# Reading a Nanobody Interface on a Strand and Helix

This target sets a mixed chemical problem. One part of the site is a strand rich in aliphatic side chains, with backbone groups open to hydrogen bonding. Beside it lies a helix carrying aromatic, positive, negative and polar residues close together. A binder must satisfy the strand's backbone, cover its greasy side chains and place charge correctly along the helix.

The target is a DUF4160 domain-containing protein from Sphingomonas, and the sequence used may be only one of its domains. The binder is a nanobody, numbered sequentially along the chain. Every structure and outcome below was predicted by computation; none was measured in an experiment.

Target sequence: MPTVIIIDGIRIEIYTDDHPPPHFHVKAGGMRAKFDISTGELLQGSLDKRSMRKVRQWMRFNGDLLMQVWISSRPR

Starting nanobody sequence: QVQLVESGGGLVQAGGSLRLSCAASGYTSGIYKMGWFRQAPGKEREGVAAMYWSSGSTLYADSVKGRFTISRDKGKNTVYLQMDSLKPEDTATYYCAALERIGDNLYYYHWGQGTQVTVSS

In silico complex, binder last:
């Protein structure tokens, strides 16, 4: 079961036991993308321009939460 | 659910100070983090300061470190932003934000309506 974060009409998902590097998935406006948690780099997919800017601004301030969720979603 | 009401905005000269308040109502122990974002005309909303509600640990944007201080009164369910040494580039609508944790696997952001801060040179 993924961890879900809802912000400003954007759905962010971090999946249990996903492959490195640490990343999160975004769903917005019918589009999907995957981002590196550490660098903010778009790894896969695309978003519209406004959603892209929102995600990048939000993750700059919430990178610690994203990494904390990623780490806690790993099996022991 | 959580409702957030900001106050304390206004017009101030560069170098001046303002103190913003955000009162949360209806919220309980589900609040995980509270803080402030801001948005200037034509710009994206950006994080300013936040506080983890349980531990009291704080975060600041680099552009405000040393000038802004986030604090809280748990008894009043209120978070504050003391803004000192204000600059024209701090001019924006300031939004209170609360990150609610709903169960183990869902987080949801709540937003206030915003309060205007204008810093004149």
């Amino acid at each position: 079961m993924p961890t879900v974060i809802i912000i400003d009409g954007i759905r962010i998902e971090i999946y249990t036991d996903d492959h490195p590097p640490p990343h999160f998935h975004v769903k917005a406006g019918g589009m999907r993308a995957k981002f590196d948690i550490s660098t903010g780099e778009l790894l896969q997919g695309s978003l519209d321009k406004r959603s892209m800017r929102k995600v990048r601004q939000w993750m700059r301030f919430n990178g610690d939460l994203l990494m904390q969720v990623w780490i806690s979603s790993r099996p022991r | 659910q959580v409702q957030l009401v900001e106050s304390g905005g206004g017009l101030v000269q560069a170098g001046g100070s303002l103190r913003l308040s955000c009162a949360a109502s209806g919220y309980t122990s589900g609040i995980y983090k509270m803080g402030w974002f801001r948005q200037a005309p034509g710009k994206e909303r950006e994080g300013v300061a936040a506080m983890y509600w349980s531990s009291g640990s704080t975060l600041y944007a680099d552009s405000v470190k040393g000038r802004f201080t986030i604090s809280r009164d748990k008894g009043k369910n209120t978070v504050y932003l003391q803004m000192d040494s204000l600059k024209p580039e701090d001019t924006a609508t300031y939004y209170c934000a609360a990150l609610e944790r709903i169960g183990d696997n869902l987080y949801y952001y709540h937003w206030g309506q915003g309060t205007q801060v204008t810093v004149s040179s």

In the starting model, binder CDR3 residues 105, 107 and 109 formed backbone hydrogen bonds with target Val4 and Ile6. CDR1, CDR2 and several framework residues faced the helix, where target Phe61 was a shared hydrophobic contact. Each candidate below was built from the current lead, beginning with this nanobody.

## The CDR3 strand and its CDR2 neighbours

The first candidate carried Y107F, in the middle of CDR3. Binder Tyr107 packed against target Thr3, Ile5 and Leu65, while its backbone hydrogen-bonded with Val4 and Ile6. Computed binding stayed about level, so the lead was unchanged. Phe107 kept the backbone bonds and the packing on Thr3 and Ile5, but lost Leu65. The aromatic ring probably matters more here than the tyrosine hydroxyl.

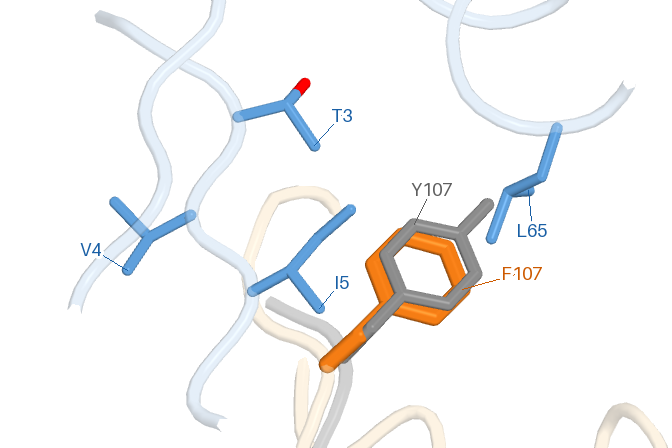
Close-up of Y107F, with the old side chain gray, the new one orange and target residues Thr3, Val4, Ile5 and Leu65 blue. Throughout, dashed lines are the polar contacts of just the one model drawn; the discussion ignores those that don't recur across predictions.

Next came A50I and L59D together, both in CDR2. Binder Ala50 and Leu59 each packed on target Phe61. This pair was predicted to weaken binding, and the lead stayed as it was. Ile50 still packed on Phe61, whereas Asp59 gave up that contact for a salt bridge with target Arg60. One likely difficulty is that Asp59 also brought negative charge near target Asp64, though the pair cannot be separated.

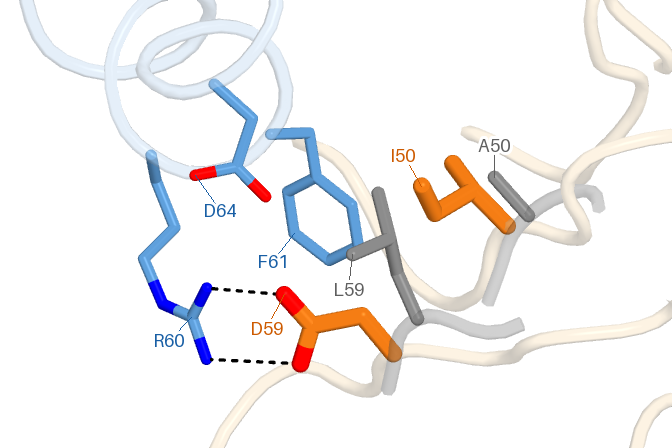
Close-up of L59D and A50I near target residues Arg60, Phe61 and Asp64.

Another candidate joined Y52K in CDR2 to Y107N in CDR3. Binder Tyr52 hydrogen-bonded to target Asp64, and Tyr107 held the strand contacts already described. The predicted effect was strongly negative, and neither edit was kept. The model could not place the new interface reliably, so there were no contacts to interpret. Losing the aromatic ring at 107 may have contributed.

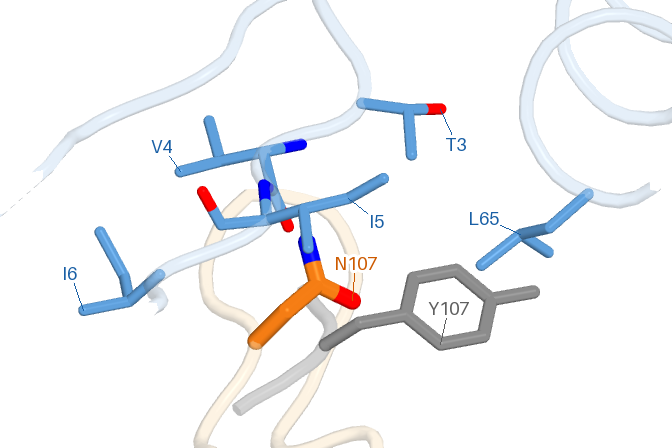
Close-up of Y107N, laid onto the earlier design's pose, with target residues Thr3, Val4, Ile5, Ile6 and Leu65.

Y52K then appeared alongside N105I. Binder Asn105, at the start of the CDR3 strand, packed on target Met1 and made a backbone hydrogen bond with Val4. The candidate was expected to bind about as well as the current lead, which remained in place. Lys52 made only slight contact with target Asp64 and Gln68, while Ile105 preserved both of asparagine's interactions. The unchanged backbone bond may explain why this side-chain swap was tolerated.

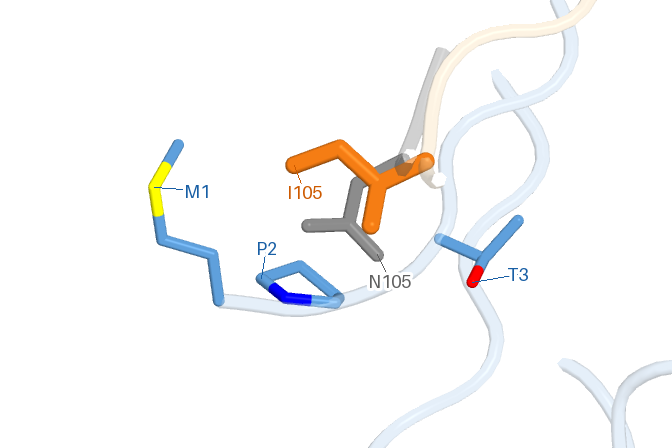
Close-up of N105I near target residues Met1, Pro2 and Thr3.

## Along the CDR3 strand

N105K and Y107R were introduced together, changing two residues that both paired with the target strand through their backbones. The candidate was expected to be a weaker binder, and the lead was retained. The whole pose shifted. Lys105 now only grazed target Gln68, and Arg107 only grazed Leu65. Elsewhere, binder Glu44 lost its salt bridge with target Arg53, Leu106 left Val4, and Tyr108 left Ile6. Two added positive charges probably suited this largely hydrophobic strand poorly.

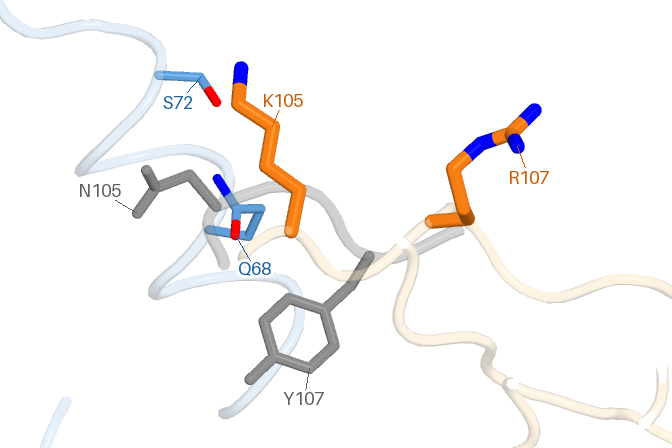
Close-up of Y107R and N105K, with the old binder laid onto the new pose and target residues Gln68 and Ser72 drawn.

A single edit, Y107V, came next, at the tyrosine packed against target Thr3, Ile5 and Leu65. Computed binding went down sharply, and Tyr107 stayed in the lead. No dependable placement emerged from the model. Valine is hydrophobic but smaller than tyrosine and has no aromatic ring, so hydrophobicity alone was probably not enough at this position.

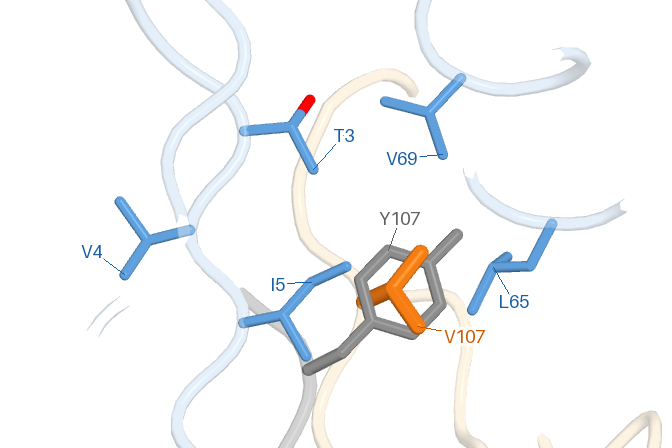
Close-up of Y107V near target residues Thr3, Val4, Ile5, Leu65 and Val69.

The following candidate combined N105D with L106G. Asn105 packed on target Met1 and bonded through its backbone with Val4; its neighbour Leu106 packed on the Val4 side chain. Together the edits were predicted to weaken binding severely, and both were dropped. Again the modelled pose was unreliable. Glycine has no side chain to replace leucine's hydrophobic contact, a plausible cost, but the separate effect of aspartate is unknown.

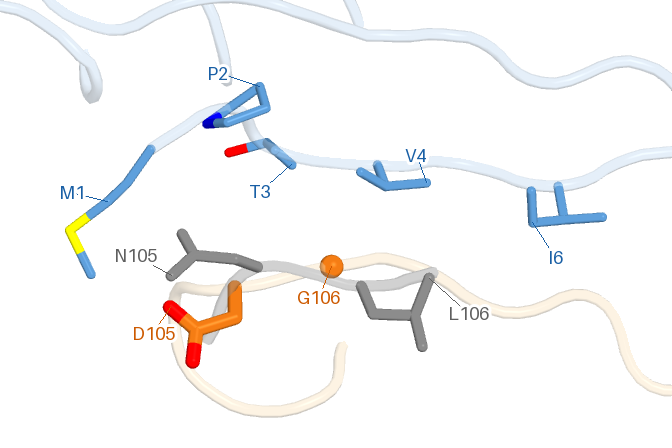
Close-up of N105D and L106G near target residues Met1, Pro2, Thr3, Val4 and Ile6.

## From the helix to the far end of the strand

Y32I in CDR1 was paired with L59G in CDR2. Binder Tyr32 packed on target Leu65 and hydrogen-bonded to Gln68, while Leu59 packed on Phe61. The prediction showed no clear change, so the lead stood. Ile32 had no lasting contact with the target, Gly59 kept only a trace of contact with Phe61, and Glu44 lost its salt bridge with Arg53. These losses do not explain why computed binding held level.

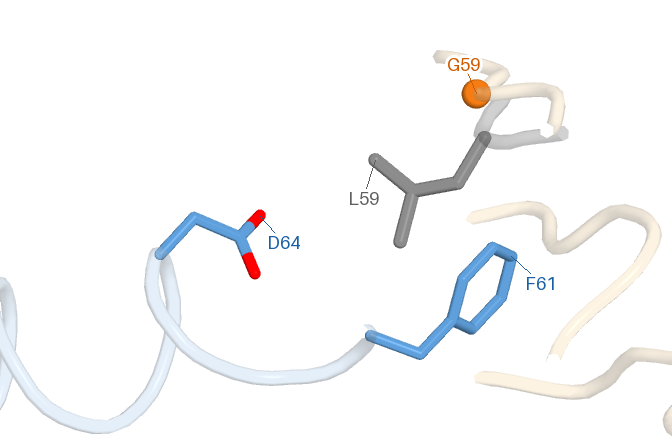
Close-up of L59G near target residues Phe61 and Asp64.

Y109L changed the far end of the CDR3 strand. Binder Tyr109 made a backbone hydrogen bond with target Ile6, packed on Ile7 and Trp58, and hydrogen-bonded to Asn62. This edit was predicted to strengthen binding, and Leu109 was carried forward in the new lead. Leucine kept the Ile6 backbone bond and the Ile7 packing but lost the contacts with Trp58 and Asn62. The listed contacts therefore do not account for the gain.

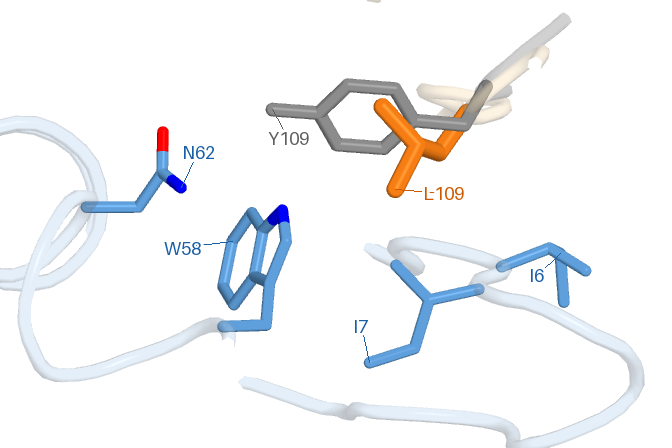
Close-up of Y109L near target residues Ile6, Ile7, Trp58 and Asn62.

With Leu109 in place, Y52M and Y108V were tried together. Binder Tyr52 hydrogen-bonded to target Asp64, and Tyr108 packed on Ile6. The predicted effect was negative, leaving both tyrosines in the lead. Met52 made no stable contact with the target, while Val108 still packed on Ile6. Methionine's nonpolar side chain could not replace the hydrogen bond to Asp64, which may be part of the cost.

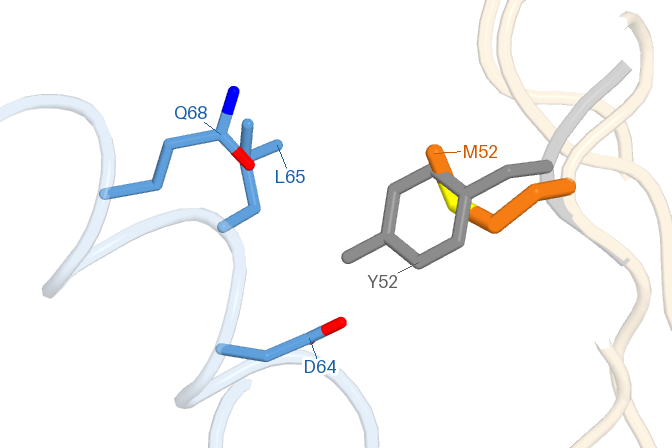
Close-up of Y52M near target residues Asp64, Leu65 and Gln68.

The next candidate brought together L59K and Y107F. In the current lead, binder Leu59 packed on target Phe61, and Tyr107 packed on Thr3 and Ile5 while bonding through its backbone with Val4 and Ile6. Computed binding went up, and both edits joined Leu109 in the new lead. Lys59 still packed on Phe61, hydrogen-bonded to that residue's backbone and formed a salt bridge with Asp64. Phe107 kept all of tyrosine's contacts. The added charge pairing probably helped, and Y107F alone had been neutral earlier, but in a different lead.

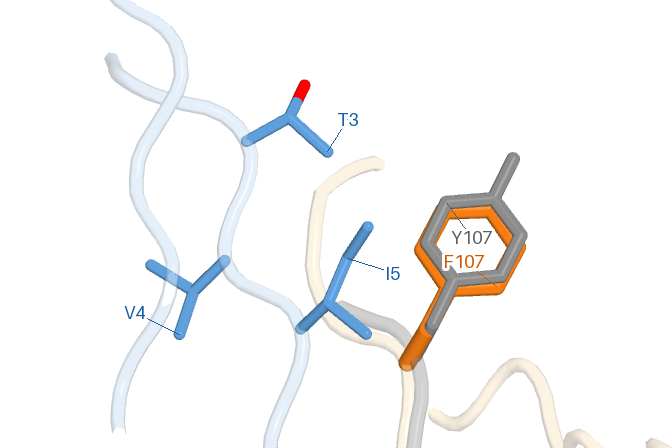
Close-up of Y107F near target residues Thr3, Val4 and Ile5.

Y52F and L109F were then combined. Tyr52 supplied the hydrogen bond to target Asp64; Leu109 supplied a backbone bond with Ile6 and packing on Ile7. This candidate was expected to be a weaker binder, so neither edit was adopted. Phe109 kept the strand contacts and added packing on Trp58, but Phe52 merely skimmed Gln68, and binder Glu44 lost a salt bridge with target Arg60. Without a hydroxyl, Phe52 could not restore the bond to Asp64, one probable cost.

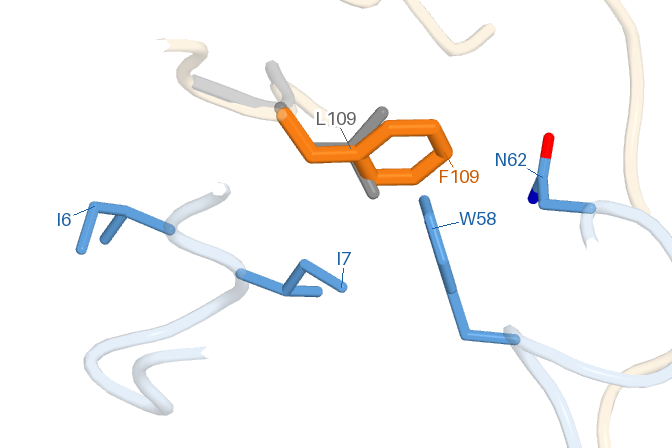
Close-up of L109F near target residues Ile6, Ile7, Trp58 and Asn62.

## CDR2 and the ends of CDR3

K59L restored the original CDR2 residue while N105D changed CDR3. Binder Lys59 packed on target Phe61, hydrogen-bonded to its backbone and paired with Asp64; Asn105 now contributed only its backbone bond with Val4. The pair was predicted to weaken binding, and the lead kept lysine and asparagine. Leu59 retained the Phe61 packing alone, and Asp105 retained the backbone bond. Loss of lysine's positive charge is a likely contributor, although N105D may also have mattered.

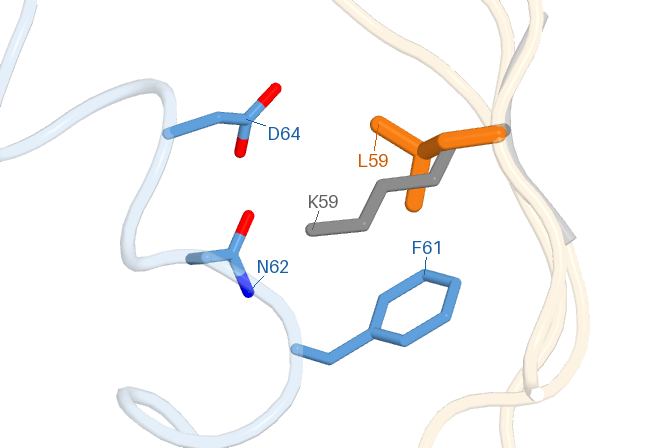
Close-up of K59L near target residues Phe61, Asn62 and Asp64.

K59W and N105K altered the same two positions, with Lys59 and Asn105 making the contacts just described. Computed binding fell by a large margin, and the lead was not replaced. Trp59 packed on Phe61 but made neither polar contact. Lys105 kept its backbone bond with Val4 and packed on Met1, while binder Lys33 lost a salt bridge with target Asp64. An uncharged tryptophan cannot pair with Asp64, which may explain part of the drop.

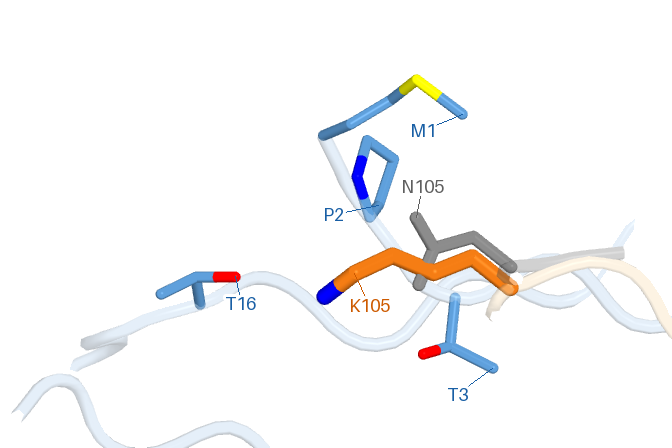
Close-up of N105K near target residues Met1, Pro2, Thr3 and Thr16.

N105S was joined to L109D, placing edits at both ends of the paired CDR3 segment. Asn105 bonded through its backbone with target Val4; Leu109 did so with Ile6 and also packed on Ile7. The predicted effect was strongly negative, and the lead held. Ser105 and Asp109 kept those contacts, Asp109 gained a hydrogen bond to Trp58, and binder Tyr32 gained one to Gln68. Binder Trp111 lost its hydrogen bond to target Asp8. A negative charge beside hydrophobic Ile7 was probably unfavourable despite the added bonds.

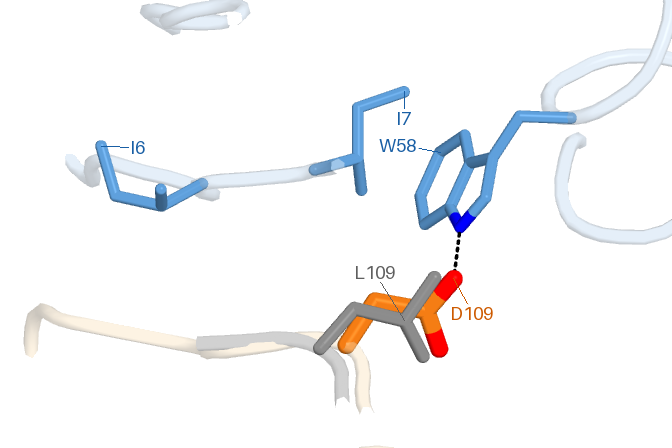
Close-up of L109D near target residues Ile6, Ile7 and Trp58.

G103S and D104E changed the CDR3 loop just before the paired segment. Neither Gly103 nor Asp104 had a lasting contact with the target. The pair was predicted to strengthen binding, and both edits entered the lead. Ser103 and Glu104 made no lasting contacts either, so the interface offers no explanation for the improvement, nor can it be assigned to one edit.

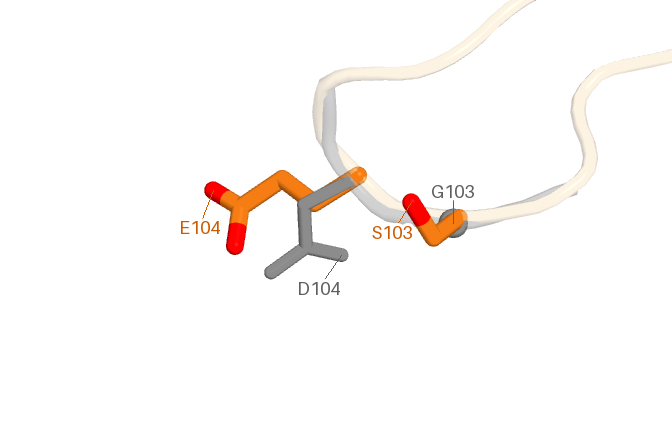
Close-up of D104E and G103S, with no target residue close enough to be drawn.

## The finished design

That candidate was the overall best, with computed binding far above the starting design's. It carried L59K, G103S, D104E, Y107F and Y109L.

Final nanobody sequence: QVQLVESGGGLVQAGGSLRLSCAASGYTSGIYKMGWFRQAPGKEREGVAAMYWSSGSTKYADSVKGRFTISRDKGKNTVYLQMDSLKPEDTATYYCAALERISENLFYLHWGQGTQVTVSS

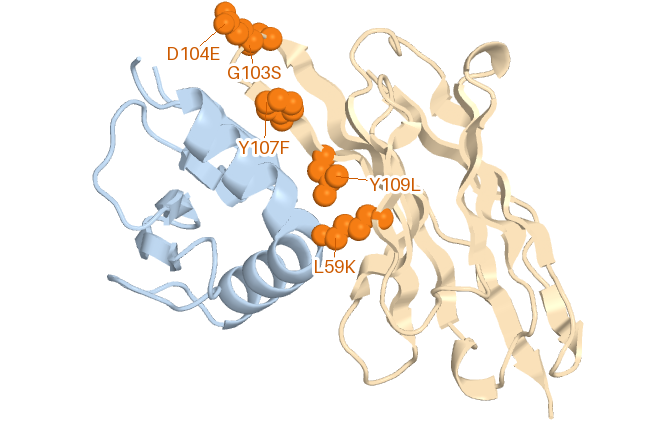
The whole final complex, with the target pale blue, the binder pale orange and the side chains that differ from the start shown as orange spheres.

## What this target wants from a binder

The predictions favor a CDR3 strand that pairs through its backbone with target Val4 and Ile6. Binder position 107 wants an aromatic side chain: tyrosine and phenylalanine both served, valine alone caused a large drop, and asparagine and arginine appeared only in weaker pairs. Position 109 favors leucine over tyrosine; phenylalanine and aspartate also fared poorly, though each came with another edit.

At position 59, lysine is the best-supported choice, combining packing on Phe61 with charge pairing to Asp64. Its gain was never isolated. Tyrosine at 52 offers a hydrogen bond to Asp64; methionine and phenylalanine came in weaker pairs, while lysine's results depended on its partner. Position 105 works largely through its backbone. Isoleucine was tolerated in one pair, but aspartate, lysine and serine occurred only in losing combinations, so asparagine is the cautious choice.

Leu106 and Tyr108 cover Val4 and Ile6, while Phe37 and Ala50 support the contact with Phe61. Glu44 suits the helix's arginines, and Trp111 can reach Asp8. What to avoid, on these predictions, is charge facing the hydrophobic strand, loss of the ring at 107, and negative charge at 59 near Asp64. The gain from positions 103 and 104 remains unexplained, a reminder that a contact list does not capture everything behind a prediction.